A minibinder against an Rrf2 family transcriptional regulator

The binder covers a helix on the target that presents arginine, methionine, lysine and histidine side chains, along with a neighbouring strand and a glycine-rich loop. The surface thus mixes hydrophobic patches with positive charge. The target is an Rrf2 family transcriptional regulator from Betaproteobacteria, possibly just one domain of it. All structures and binding effects here are predicted by a model, and none has been measured.

Target sequence: MRLNRSSDHALRLMMYLAANPEQRHTIADIAAHYAISRMHLMKIAHQLSLHGWVDSSRGKGGGLQLARPAHTILIGQLLRQTEADCQLVECMGPDSSCVLQGCCKLTGILYGALQAFFAHLDRYTLADLVNDDGLQRILQPQKKEL

Starting binder, 69 residues: PSEFDEEYLANMSIDELLDIMEENEELFDEEDAALLWELMASPDKKGRKKLKKRIVKIIKKKLKKKKQQ

Modelled complex:
Amino acid sequence: MRLNRSSDHALRLMMYLAANPEQRHTIADIAAHYAISRMHLMKIAHQLSLHGWVDSSRGKGGGLQLARPAHTILIGQLLRQTEADCQLVECMGPDSSCVLQGCCKLTGILYGALQAFFAHLDRYTLADLVNDDGLQRILQPQKKEL
Amino acid sequence: PSEFDEEYLANMSIDELLDIMEENEELFDEEDAALLWELMASPDKKGRKKLKKRIVKIIKKKLKKKKQQ
């Protein structure tokens, strides 16, 4: 089982912002830091902004910042949003074509496991992920601004 | 091709436009990326519509130039 690429990149973006909460960060800087496509990261940032996780601003002084404090952001809540179509098996999706269609017991058991997965992640905040001296050093912007 | 049709591009979502720009990232410079950022960060529908028309024209122009090469 694997988180989708959007969830992985969304977590990386959010951790970068949480490690550097006092300033706005450009997509170019974050993309360069992780060596990922600027356009892909813009797509991630757009979705995060639509759902109220980040605050984006226009113009020369523009950039990204967390929309709320990192200690208020539950990892499970964030990932439920970025994994909106999370399906462990085919029959959990809309328009299912599963041969076992109507087998509510298996689907119910797997749904319960998925909820337990997110409930475990709800015990941790974004601040918990970045509250480490080694990680803070890695997530610092490379620029030395005036 | 449908990617050259300005009306087709204008009906795309921001995410679909981002997909096109990501797939052809070598065609788009920092100014093009900044315009897309302005579209994303725009708080009102009127501003987004105006910026979207501009980015659609840029995408159409750059994709057309690529096909001619």

At the start, the binder's second helix lies against target Met39, Met42 and Lys43, while its third helix places Trp37 against target Ile27, Ser56 and Leu64. Every substitution below is in the binder. Each variant is built on and compared with the reference, meaning the best design so far.

With p.Asp29Val and p.Ala33Glu, predicted binding is essentially unchanged. Glu33, in the third helix, packs against target Arg38, Met39 and Met42, which alanine only grazed, and forms a salt bridge with the arginine. Val29, in the preceding loop, gives up a marginal contact with that arginine. The new bridge brings no net gain here, and the starting design remains the reference.

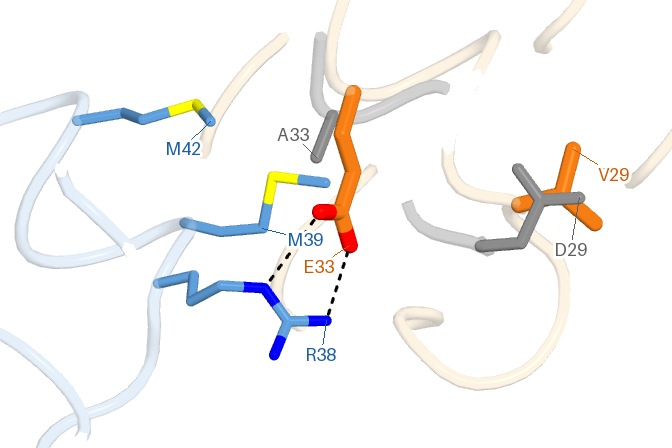
p.Ala33Glu and p.Asp29Val beside target Arg38, Met39 and Met42, with old side chains in gray, new ones in orange and target residues in blue. Throughout, dashed lines are the polar contacts of just the one model drawn; a bond that most other predictions lack is treated as absent in the text.

The variant with p.Glu25Asp, p.Leu36Phe and p.Glu38Ala is expected to be a weaker binder. In the loop, the shorter Asp25 trades contacts with target Ser37 and Met39 for a salt bridge to target Arg38. Phe36 still meets target Met42, but Ala38 loses the glutamate's hold on target Arg58 and Gly59. Either loss could contribute, and the reference stands.

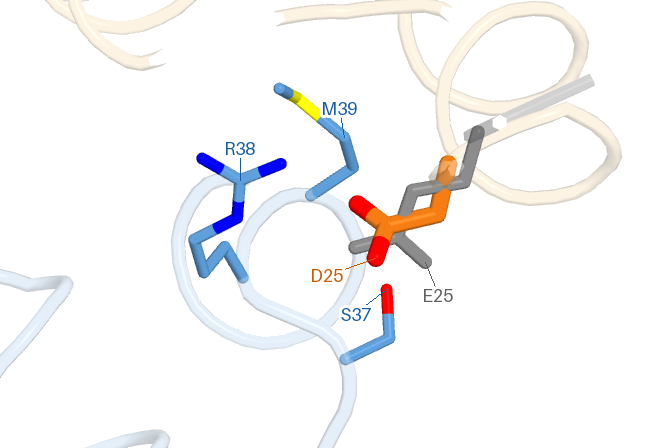
p.Glu25Asp with target Ser37, Arg38 and Met39.

For p.Asp15Tyr with p.Ala33Asp, predicted binding is improved. Tyr15, in the second helix, retains a hydrogen bond to target Gln47 and adds packing against that residue and target Lys43. Asp33 forms a salt bridge with target Arg38 and touches target Met42. The ring's extra surface and the charge pairing are both plausible causes, and this variant becomes the reference.

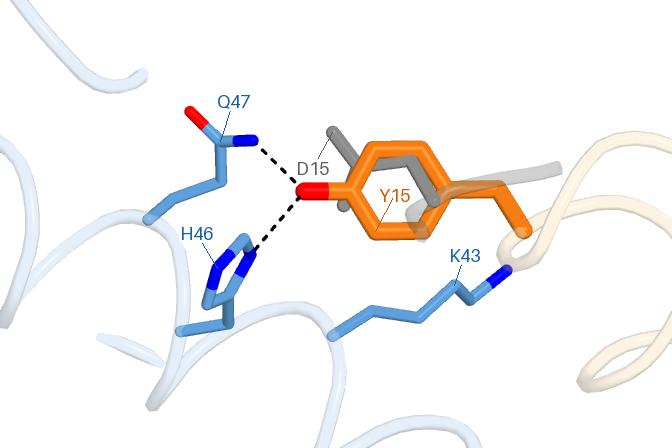
p.Asp15Tyr with target Lys43, His46 and Gln47.

Adding p.Ala41Thr, p.Gly47Arg and p.Lys67Ala has a positive predicted effect. Thr41 only brushes the target, as alanine did, and positions 47 and 67 in the fourth helix make no lasting contact. Binder Trp37 gains packing on target Met42, while binder Glu22 loses a salt bridge to target Arg5. Replacing glycine may steady the helix, but the contacts offer no clear explanation. All three substitutions are carried forward.

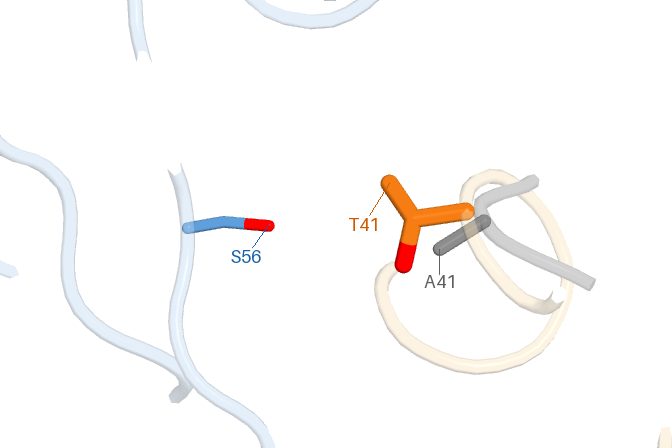
p.Ala41Thr with target Ser56.

With p.Glu23Pro, p.Glu30Ala and p.Leu36Met, the design is more likely to bind, by the model. Met36 rests on target Met42 as leucine did, and positions 23 and 30 have no stable target contact before or after. Ala30 removes a negative charge close to the binder's own Asp29, so relief of internal repulsion is one possible reason. This is the new reference.

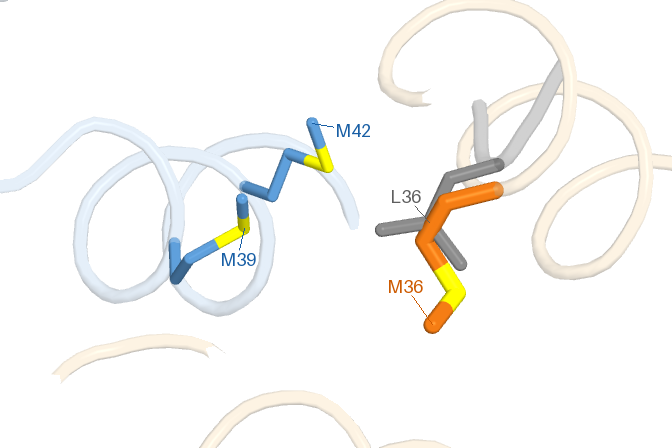
p.Leu36Met with target Met39 and Met42.

Next come p.Asp29Thr, p.Glu38Asp and p.Lys65Ala, which leave predicted binding about the same. None of these positions now engages the target consistently, with either side chain. Binder Trp37 loses contact with target Gly61 at no apparent cost, and the substitutions are not kept.

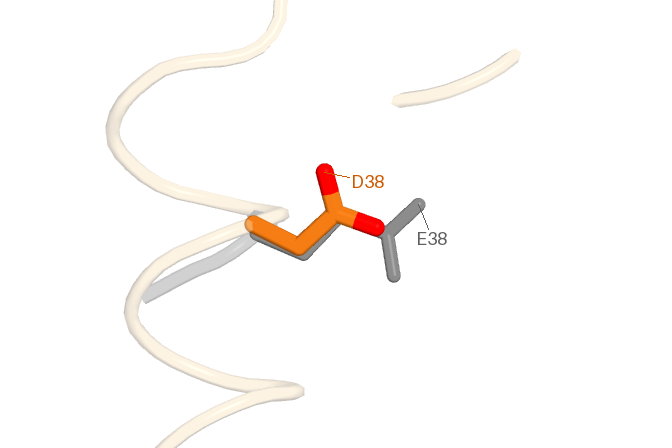
p.Glu38Asp, with no target residue close enough to draw.

Combining p.Glu22Arg, p.Glu25Tyr and p.Ala34Arg makes predicted binding much weaker. In the reference, Glu25 hydrogen bonds to target Ser37 and the backbone of target Arg38 and Met39, and forms a salt bridge with the arginine. Tyrosine keeps only a bond from its own backbone and some packing. Arg22 also loses a hydrogen bond to target Ser37, and Arg34 leaves target Lys60. Swapping acids for bases probably suits this positive surface poorly.

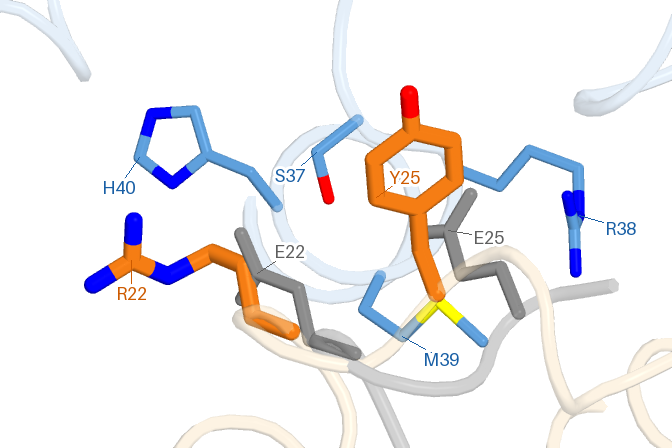
p.Glu25Tyr and p.Glu22Arg with target Ser37, Arg38, Met39 and His40.

The pair p.Pro43Lys and p.Lys61Arg has a neutral predicted effect. Both sites, one in a loop and one in the fourth helix, stay clear of the target, which likely explains the tolerance. The reference is retained.

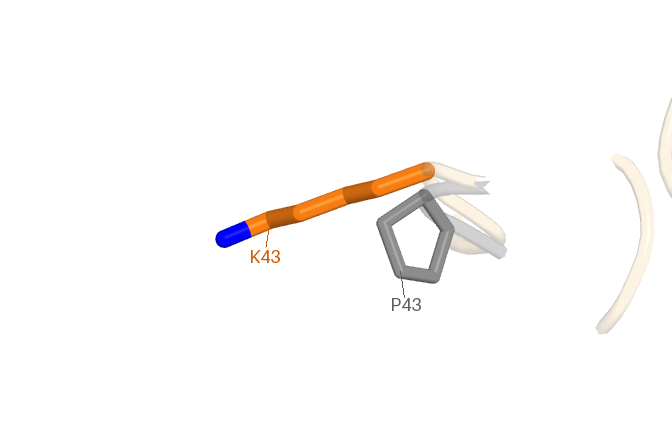
p.Pro43Lys, with no target residue within drawing range.

A design carrying p.Leu18Asn, p.Glu22Asp and p.Glu25Lys is far less likely to bind, by the model. It cannot be placed reliably on the target, so its new contacts are unknown. Leu18 had packed against target Met39, Met42 and Lys43, and both glutamates had bonded to target Ser37. Putting a polar group on a hydrophobic patch and reversing the charge beside target Arg38 could each do harm.

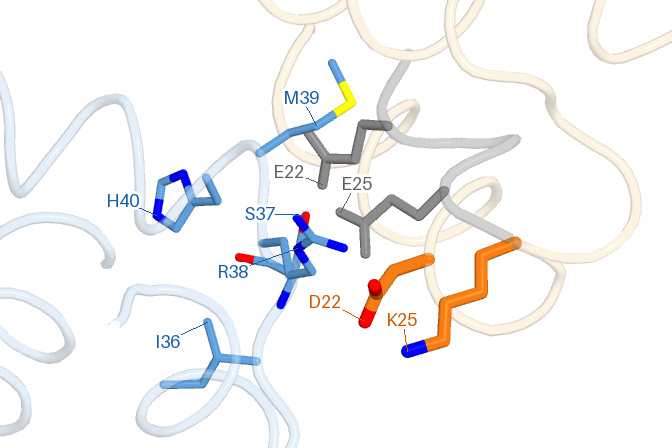
p.Glu25Lys and p.Glu22Asp with target Ser37, Arg38, Met39 and His40.

With p.Glu38Asp and p.Lys45Ala, predicted binding is effectively unchanged. Neither position has a persistent target contact, and binder Trp37 again slips off target Gly61, suggesting that this contact is dispensable. The reference stays.

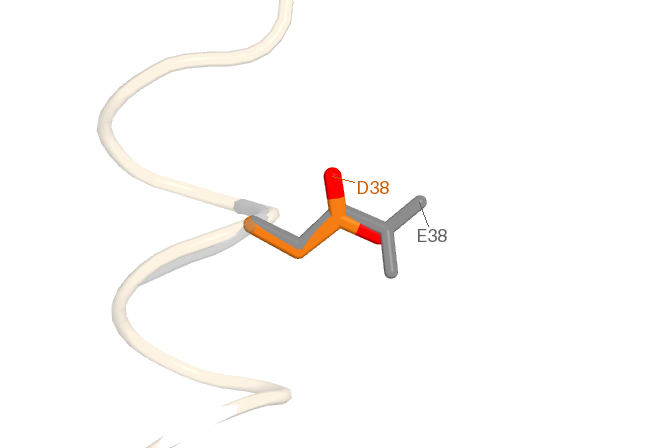
p.Glu38Asp, again with no target residue near enough to show.

The predicted effect of p.Leu18Phe, p.Phe28His and p.Met40Phe is strongly negative. Phe18 keeps leucine's partners, but His28 loses the loop's packing on target Met39 and its backbone hydrogen bond to target Arg38. Phe40, in the third helix, reaches target Lys43 yet loses a backbone bond to target His46. Binder Met36 and Trp37 also lose contacts, so the bulkier rings may be shifting that helix.

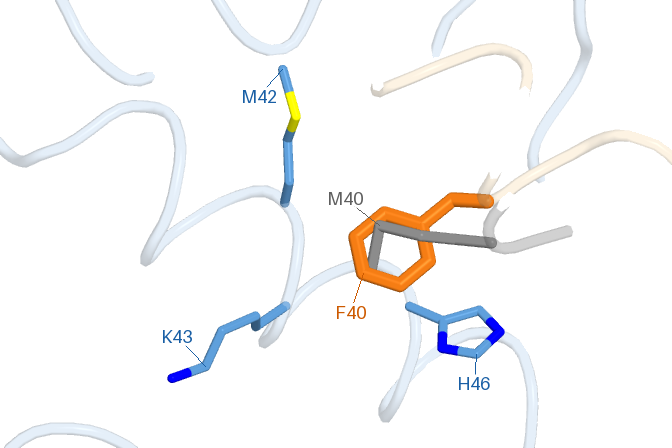
p.Met40Phe with target Met42, Lys43 and His46.

With p.Tyr15Glu, p.Ala34Tyr and p.Met40Asn, the design is expected to be a much weaker binder. Glu15 still bonds to target Gln47 but lacks the ring's contacts with target Lys43 and His46. Asn40 bonds to that histidine while leaving target Met42, and Tyr34 adds contact with target Gly59. Polar bonds seem a poor replacement for the lost packing.

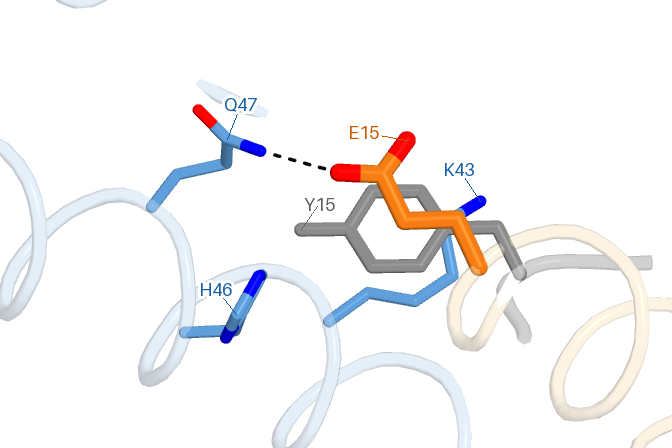
p.Tyr15Glu with target Lys43, His46 and Gln47.

For p.Glu25Phe with p.Asp33Ser, predicted binding is sharply reduced. Phe25 merely grazes target Ser37, losing the glutamate's hydrogen bond network. Ser33 can hydrogen bond to target Arg38 but has no charge to offer. Both salt bridges to the arginine are gone, a likely reason for the drop.

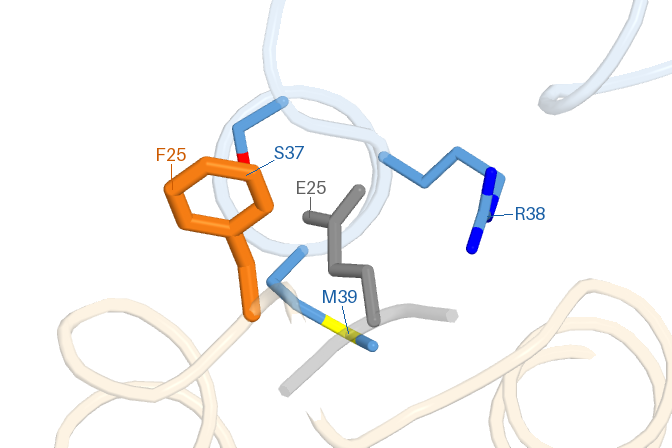
p.Glu25Phe with target Ser37, Arg38 and Met39.

The substitutions p.Leu18Gln and p.Phe28Met give weaker predicted binding. Gln18 still touches target Met39 and Lys43 but misses target Met42. Met28 preserves the backbone bond to target Arg38 without the ring's packing on target Met39. Poorer coverage of the two target methionines may be responsible.

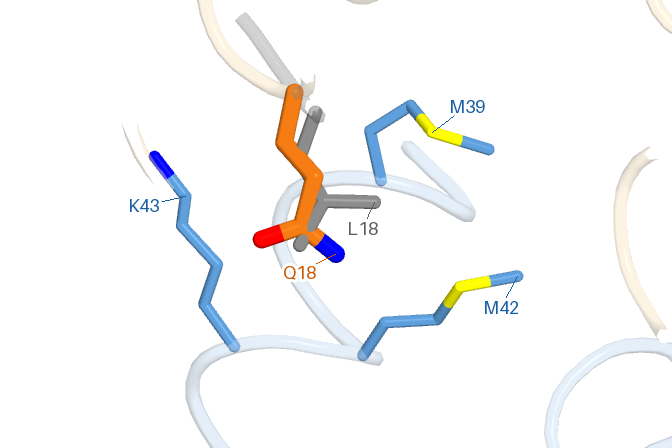
p.Leu18Gln with target Met39, Met42 and Lys43.

Together, p.Leu18Val, p.Asp19Leu and p.Met40Phe have a large negative predicted effect. The shorter Val18 reaches only target Met39, and Leu19 cannot replace the aspartate's salt bridge to target Lys43. Phe40 keeps methionine's contacts this time, but binder Tyr15 loses its bonds to target His46 and Gln47. That end of the second helix appears to loosen.

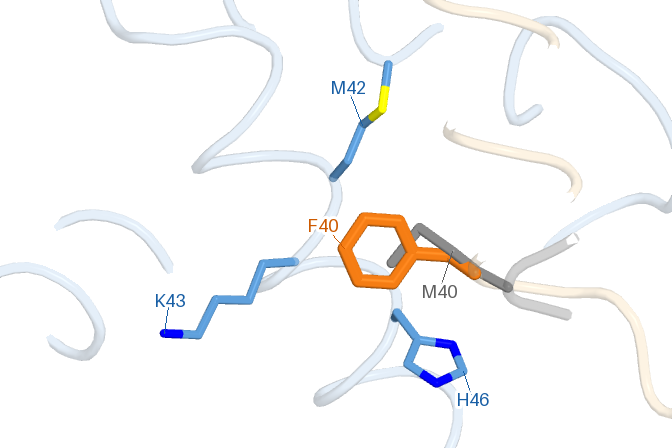
p.Met40Phe with target Met42, Lys43 and His46.

With p.Phe28Tyr and p.Asp33Phe, binding is much less likely, by the model. Phe33 packs against target Arg38, Met39 and Met42 but forfeits the salt bridge. Tyr28 stays on target Met39 and loses its backbone bond to the arginine. Extra hydrophobic contact apparently does not make up for these polar losses.

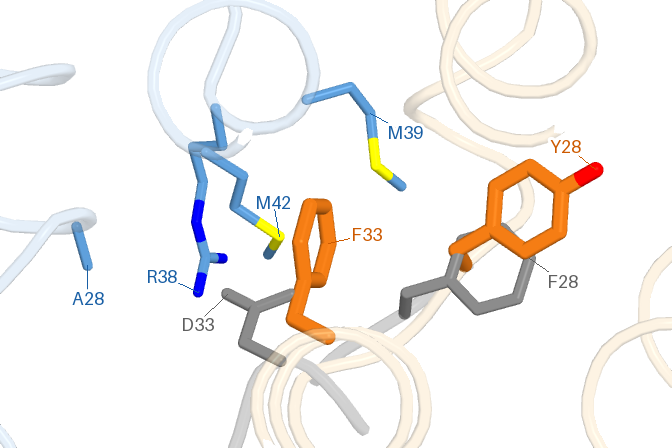
p.Asp33Phe and p.Phe28Tyr with target Ala28, Arg38, Met39 and Met42.

Predicted binding for p.Glu22Arg with p.Glu25Met is greatly reduced. Both new side chains touch target Ser37 without hydrogen bonding to it. Met25 keeps its own backbone bond to target Arg38 but loses the salt bridge. Methionine roughly matches glutamate in length, so the carboxylate may be what matters, though Arg22 could share the blame.

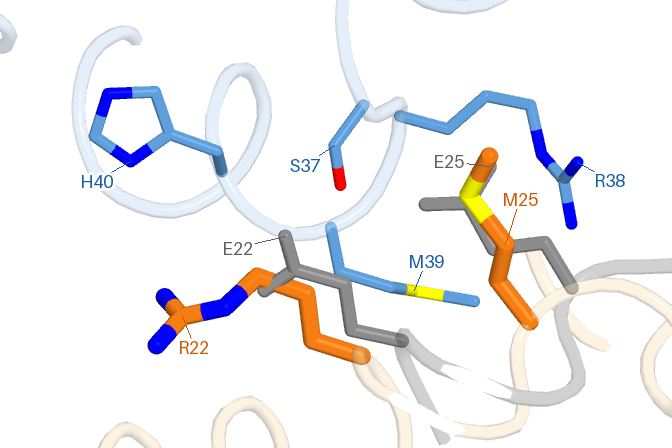
p.Glu25Met and p.Glu22Arg with target Ser37, Arg38, Met39 and His40.

The combination of p.Tyr15Glu, p.Leu18Phe and p.Phe28Tyr is expected to be a weaker binder. Glu15 has only a glancing contact with target Lys43, despite their opposite charges, and no longer bonds to target His46 or Gln47. Phe18 keeps leucine's partners, while Tyr28 loses packing on target Met39. The lost ring contacts at positions 15 and 28 are the likelier causes.

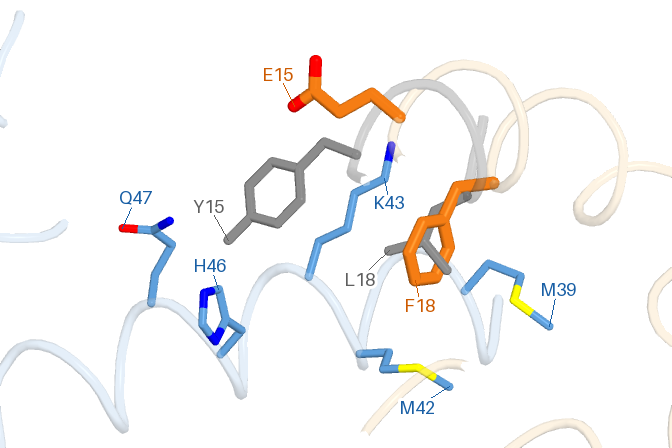
p.Leu18Phe and p.Tyr15Glu with target Met39, Met42, Lys43, His46 and Gln47.

With p.Asp19Phe and p.Asp33Met, predicted binding is far weaker. Phe19 finds no lasting partner, and Met33 packs around target Arg38 without pairing with its charge. The salt bridges these aspartates made to target Lys43 and Arg38 disappear, as does the bond from binder Tyr15 to target Gln47. Both basic residues seem better served by acids.

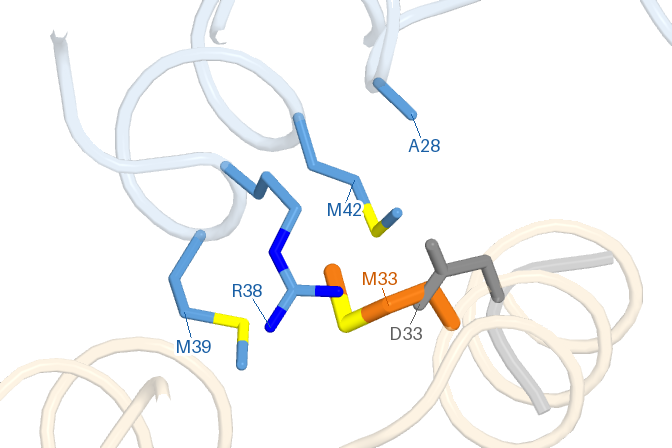
p.Asp33Met with target Ala28, Arg38, Met39 and Met42.

The best design overall is the reference set by the fifth variant, carrying p.Asp15Tyr, p.Glu23Pro, p.Glu30Ala, p.Ala33Asp, p.Leu36Met, p.Ala41Thr, p.Gly47Arg and p.Lys67Ala. Its predicted binding is far stronger than that of the starting design, and its interface is modelled with confidence.

Final binder: PSEFDEEYLANMSIYELLDIMEPNEELFDAEDDALMWELMTSPDKKRRKKLKKRIVKIIKKKLKKKAQQ

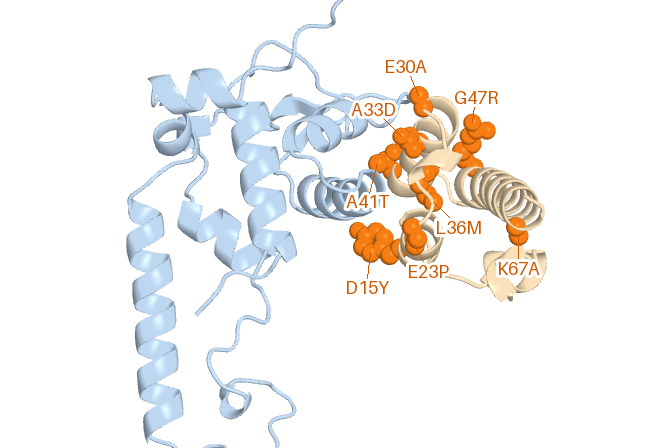
The final complex, with the target in pale blue, the binder in pale orange and side chains that differ from the start as orange spheres.

The predictions favor a hydrophobic centre bordered by acids. Binder Leu18, Met21, Phe28, Met36 and Met40 cover target Met39 and Met42. Binder Trp37, never substituted, spans from that helix to target Ile27, Ser56 and Leu64. Tyrosine at binder position 15 supplies both packing and hydrogen bonds around target Lys43, His46 and Gln47. Among the acids, binder Glu22 and Glu25 bond to target Ser37, binder Glu25 and Asp33 pair with target Arg38, and binder Asp19 pairs with target Lys43.

The predictions argue against basic or hydrophobic replacements for those acids, and against polar or shorter side chains in the centre. Variants with phenylalanine at binder position 18 or 40 also fare worse, while sites away from the target, such as binder positions 43, 45, 61 and 65, appear tolerant. Because every variant combines substitutions, these preferences are inferred from recurring patterns, and no single residue's contribution is isolated.